Researcher: The target is an SRPBCC family protein: MAAASAFIDIPVSADQVWQLIGGFNSLPDWLPLVATSESGEGGRLRHLQTVDGTVIVERLQTFDNAGKTYSYSIVEAPFPVTDYLATLRVEALGDGARVTWSGQFTPAGVSTEAAEELFAGVYQGGLAALSGNFAG

The starting design is a 66-residue minibinder: EDERRRRRRRLGLALRNFVTAALRIAAAFARDRDDGDDDDEDSQEAFRRFFRFAVSRARVLLRQLQ

How does it sit?

Modeller: All structures and binding effects here are inferred by computation, not observed. Binder helix 1 follows a target helix, with F18 against target L118 and V122, and A21 against E117 and L118. Binder helix 2 crosses several loops, placing F50 beside target P80, and F53 beside L33, P78 and F79. This design is our first template, meaning the best so far, from which each variant is made and against which it is judged.

Researcher: What do A21F and V60I do together?

Modeller: The variant is predicted to bind more weakly. Both mutations enlarge interface residues, A21 facing target E117 and L118, and V60 facing P32 and L33. Crowding is plausible, but there is no reliable placement to confirm it.

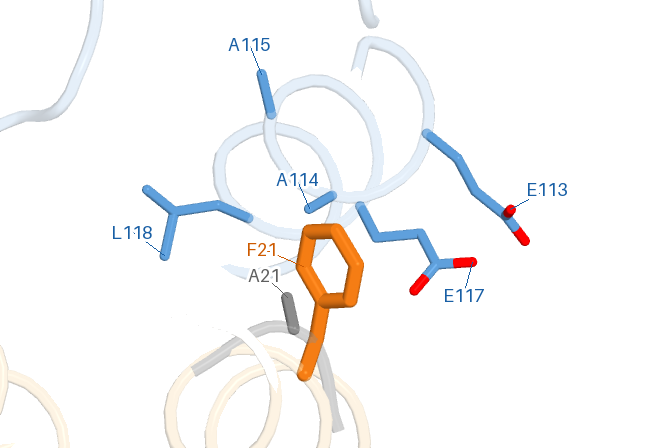
A21F is overlaid on the template's pose near target E117 and L118, with the old side chain gray, the new one orange and target residues blue. Here and below, any dashes link polar atoms that lie close in one sampled model; the text follows the consensus of the predictions, so the two can differ.

Researcher: And R7F with R24Y?

Modeller: Predicted binding is weaker. In helix 1, R7 touches target G132, while R24 forms salt bridges with E113 and E117. Tyrosine cannot replace that charge, which may matter, though the variant's contacts are uncertain.

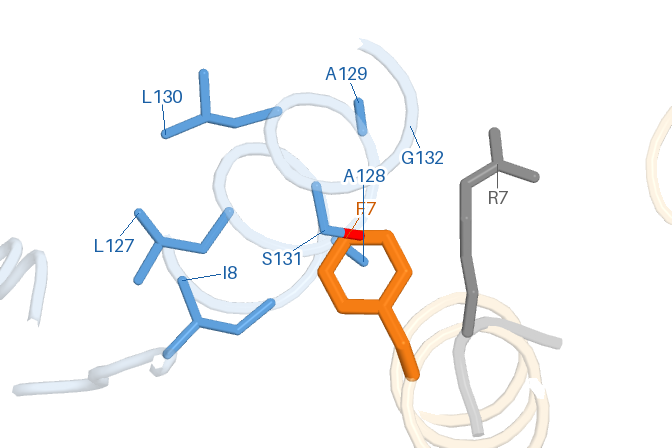
R7F is overlaid on the template's pose near target A128 and G132.

Researcher: What about R7L with R49M?

Modeller: This pair is expected to bind more weakly. Leucine replaces the arginine beside target G132, and methionine cannot keep helix 2's salt bridge to target E76. No dependable pose emerges, and either mutation could be responsible.

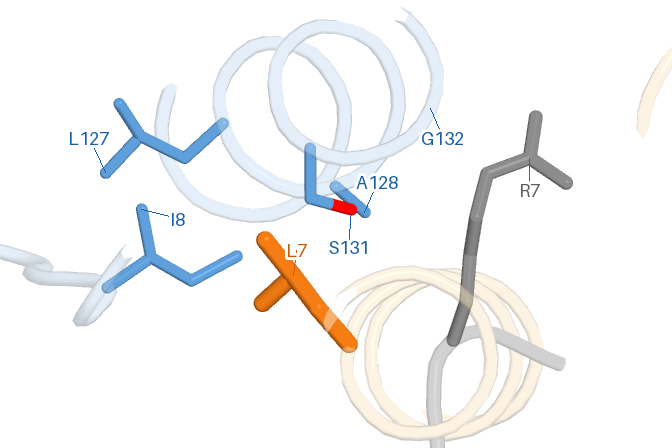
R7L is superimposed on the template's pose beside target S131 and G132.

Researcher: And R7L with F50V?

Modeller: It is predicted to bind more weakly. Besides the change near target G132, helix 2 loses a ring that reaches target P80 and L118. Valine may be too short there, but its placement is unresolved.

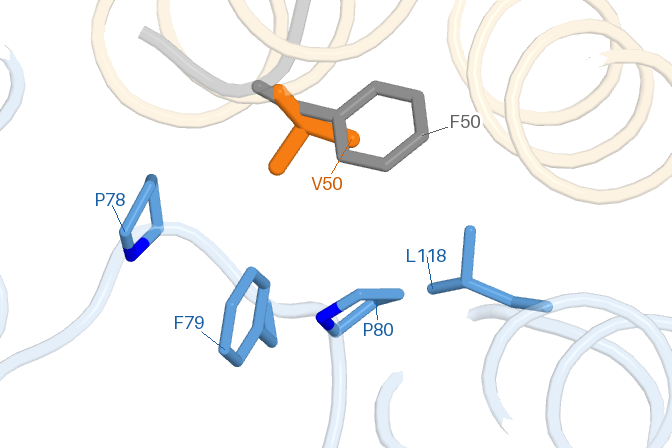
F50V is overlaid on the template's pose near target P80 and L118.

Researcher: How about N17R with S56T?

Modeller: This variant is predicted to bind far more tightly and becomes the template. Binder N17 hydrogen-bonds to target Q124. Arginine keeps that bond, lies along A120 and G121, and reaches E117, forming a salt bridge as binder R24 loses its own to that residue. T56 retains serine's hydrogen bond to target D52. Elsewhere, binder R7 gains a hydrogen bond to target A128's backbone, and binder F53 meets target I56. Arginine's reach and charge seem well suited, but neither mutation appears alone.

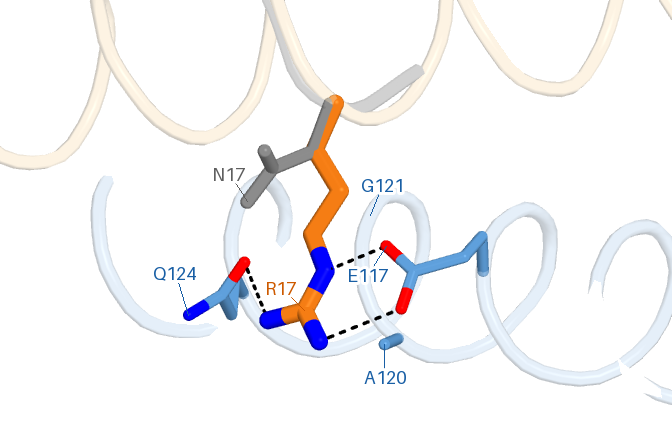
N17R is shown with target E117, A120, G121 and Q124.

Researcher: What happens with L13Q and A46F?

Modeller: Modelled binding is far weaker. Neither L13 in helix 1 nor A46 in helix 2 steadily touches the target, and the variant cannot be placed reliably, so contacts do not explain this.

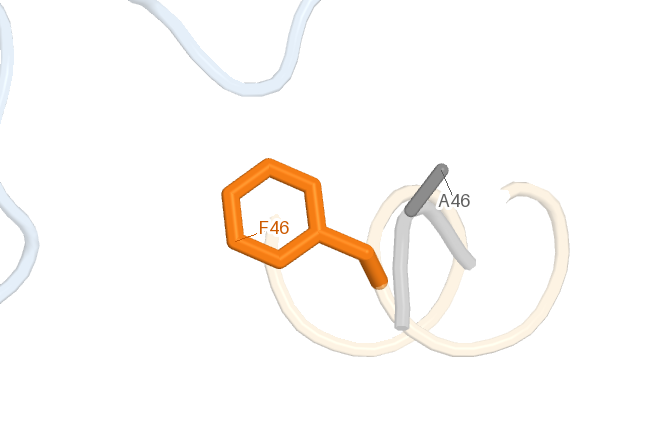
A46F is overlaid on the template's pose, with no target residue close enough to draw.

Researcher: And L13Q with F18V?

Modeller: That is expected to bind far more weakly. Binder F18's ring no longer covers target L118 and V122, and no trustworthy pose results. L13Q, shared with the previous variant, could also contribute.

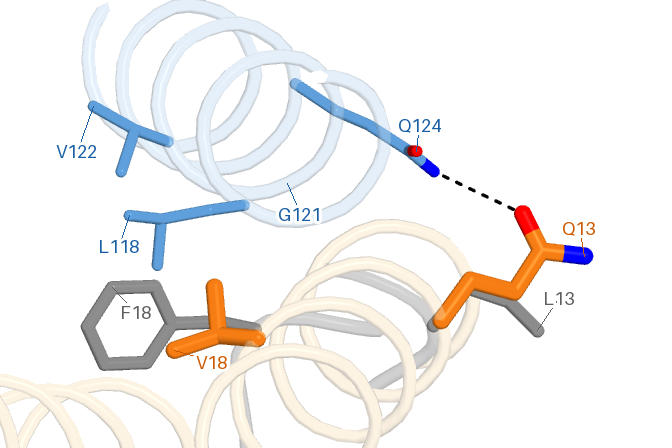
F18V and L13Q are shown with target L118, G121, V122 and Q124.

Researcher: What about F18V with V60I?

Modeller: The prediction is much weaker binding. Helix 1 loses the same ring, while helix 2 gains bulk beside target P32 and L33. The new contacts are uncertain, and the effects cannot be separated.

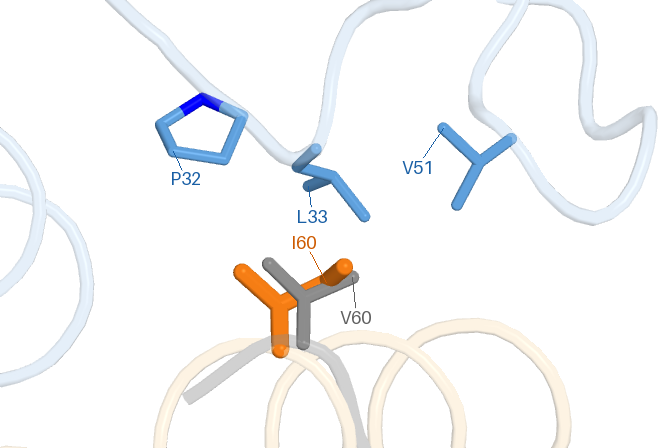
V60I is shown with target P32, L33 and V51.

Researcher: What does R57Q do alone?

Modeller: It is predicted to bind more tightly, and the template now includes it. In helix 2, R57 touches target L33 and V122 and hydrogen-bonds to V122's backbone. Glutamine keeps only the L33 contact. Binder L61 now meets target G125, while binder F53 leaves target I56. Perhaps a shorter, neutral side chain lets the helix settle more comfortably, although the contacts alone do not explain the gain.

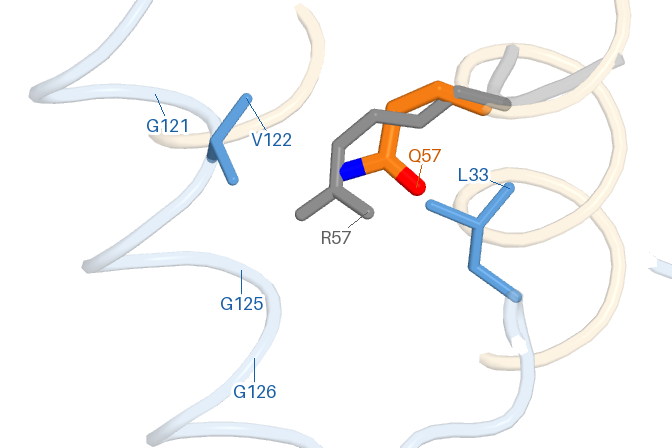
R57Q is shown with target L33, V122 and G125.

Researcher: And A21W?

Modeller: The variant is computed to bind far more weakly. Alanine's methyl group fits against target E117 and L118, whereas the tryptophan variant has no convincing placement. Its large ring probably cannot fit between the helices.

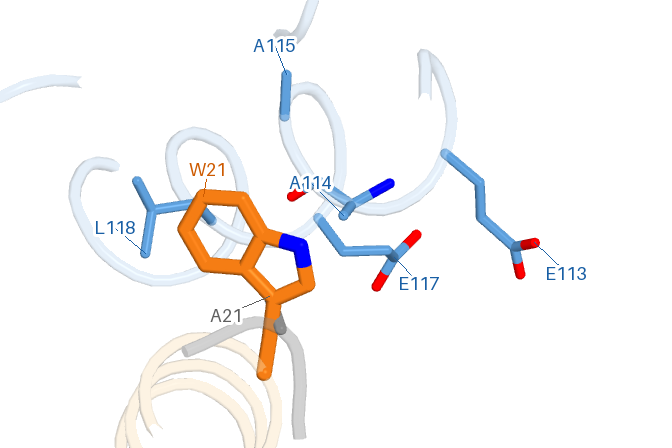
A21W is superimposed on the template's pose near target A114, E117 and L118.

Researcher: How about F51L?

Modeller: Predicted binding is about the same, so the template keeps F51. Neither side chain at this helix 2 position makes lasting contact with the target, consistent with the lack of effect.

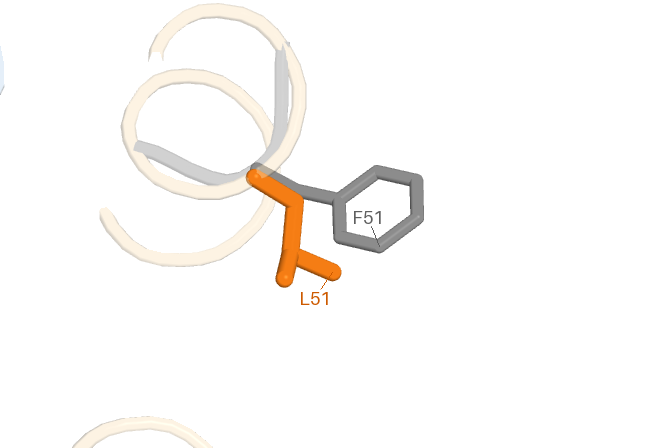
F51L is shown with no target residue near enough to draw.

Researcher: What about F18V with A46F?

Modeller: Together they are predicted to bind more tightly, giving a new template. Binder V18 touches target G121 in place of L118 and V122. F46 reaches target P78, F79 and P80, where alanine had no steady contact. Along helix 1, T20 meets target E117, A28 meets V110, and I25 leaves A114. The salt bridge to target E117 passes from binder R17 back to R24.

Both mutations appeared earlier in variants with far weaker predicted binding, but with other partners and without R57Q. One interpretation is that shrinking one side chain while enlarging the other lets the binder reseat, bringing an aromatic ring onto a nonpolar, proline-rich loop.

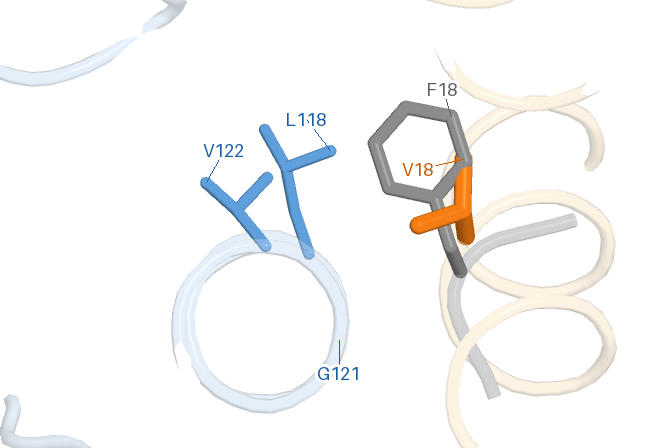
F18V is shown with target L118, G121 and V122.

Researcher: And R10E?

Modeller: Expected binding is essentially unchanged, and the template stays. This helix 1 position trades contact with target I8 for a hydrogen bond to Q124, while binder R7 loses its bond to target A128's backbone. The changes may cancel.

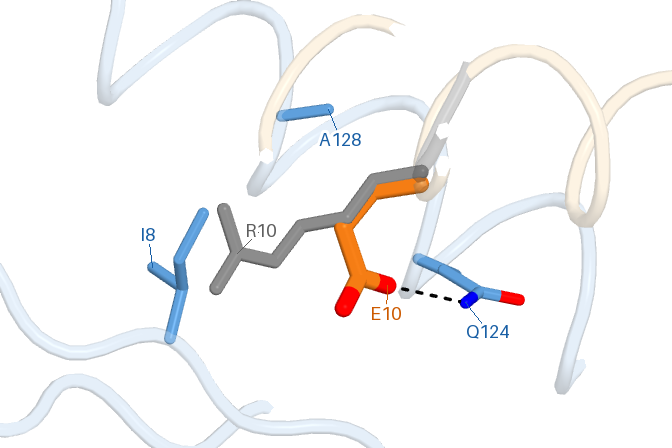
R10E is shown with target I8, Q124 and A128.

Researcher: What does R52P do?

Modeller: It is predicted to bind more weakly. Binder R52 forms a salt bridge with target D52 and hydrogen-bonds to its backbone, while proline only grazes target D52 and T54. Lacking a backbone amide hydrogen, proline may also disturb helix 2.

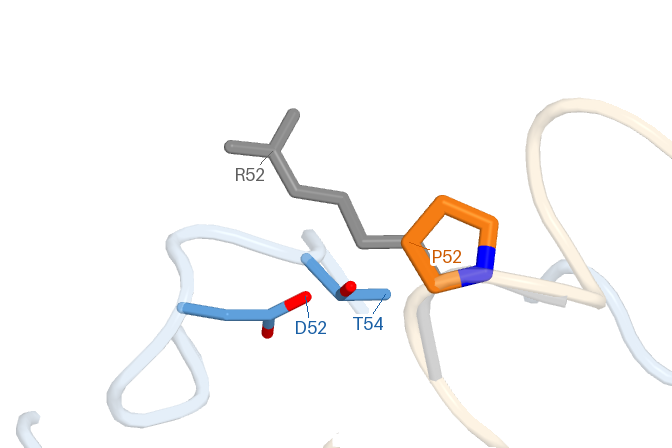
R52P is shown with target D52 and T54.

Researcher: How about A21I?

Modeller: Far weaker binding is predicted. Isoleucine keeps alanine's contacts with target E117 and L118 and adds A114. However, binder R17 and T20 lose their packing against E117, and R24 against A114. Binder R7 gains packing with target A128, and R59 a salt bridge with D52, apparently without compensating. The branched side chain probably wedges the helices apart, consistent with the other enlargements here.

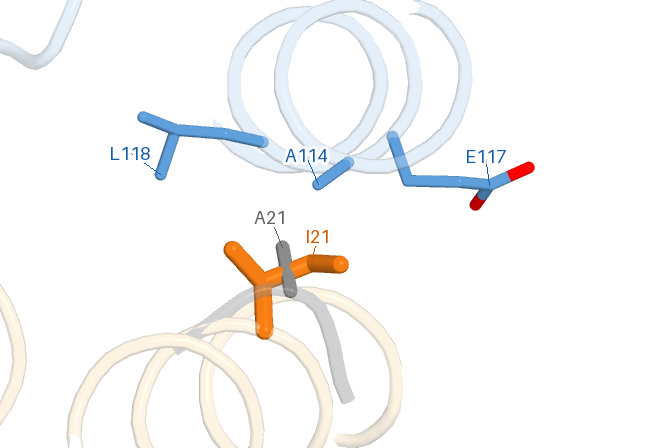
A21I is shown with target A114, E117 and L118.

Researcher: And F50T?

Modeller: This variant is expected to bind more weakly. Binder F50 lies against target P78, P80 and L118. Threonine keeps P80 and hydrogen-bonds to P78's backbone, but loses L118. Binder F53, Q57 and Q64 gain contacts with target L118, V122 and P32 respectively, while binder R24 and R49 lose their salt bridges and I25 leaves target P80. A hydrogen bond seems a poor substitute for a ring filling this nonpolar site.

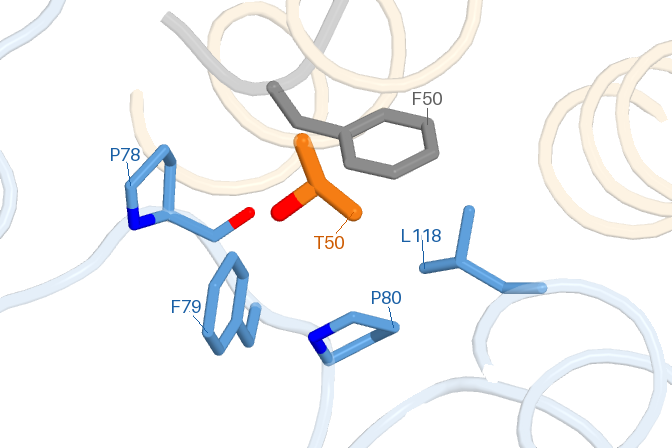
F50T is shown with target P78, F79, P80 and L118.

Researcher: Which design is best overall?

Modeller: The one carrying N17R, F18V, A46F, S56T and R57Q, which has a confidently modelled interface and is predicted to bind far more tightly than the start.

Its sequence is: EDERRRRRRRLGLALRRVVTAALRIAAAFARDRDDGDDDDEDSQEFFRRFFRFAVTQARVLLRQLQ

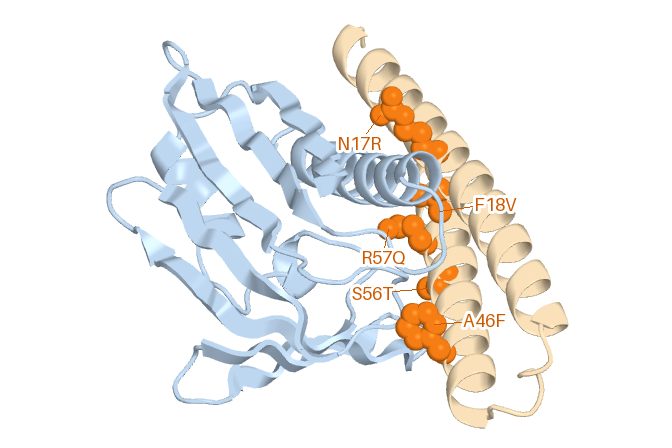
The final complex shows the target in pale blue and the binder in pale orange, with side chains that differ from the start as orange spheres.

Researcher: What does this target want from a binder?

Modeller: On helix 1, the predictions favor a close fit to the target helix: tiny alanine at 21, with arginines at 17 and 24 reaching target Q124 and E117. Valine at 18 is favored only alongside F46 and Q57.

On helix 2, they favor aromatic rings at 46 and 50 against the target's P78 to P80 loop, and glutamine over arginine at 57. Binder F53 shares that nonpolar surface but is never varied. Polar partners line the edge, with binder R49 at target E76, and binder R52 and T56 at target D52.

They argue against bulk at 21, small residues at 50 and proline at 52. Evidence against L13Q, V60I and replacing R7, R24 or R49 is less certain, because it comes only from paired mutations.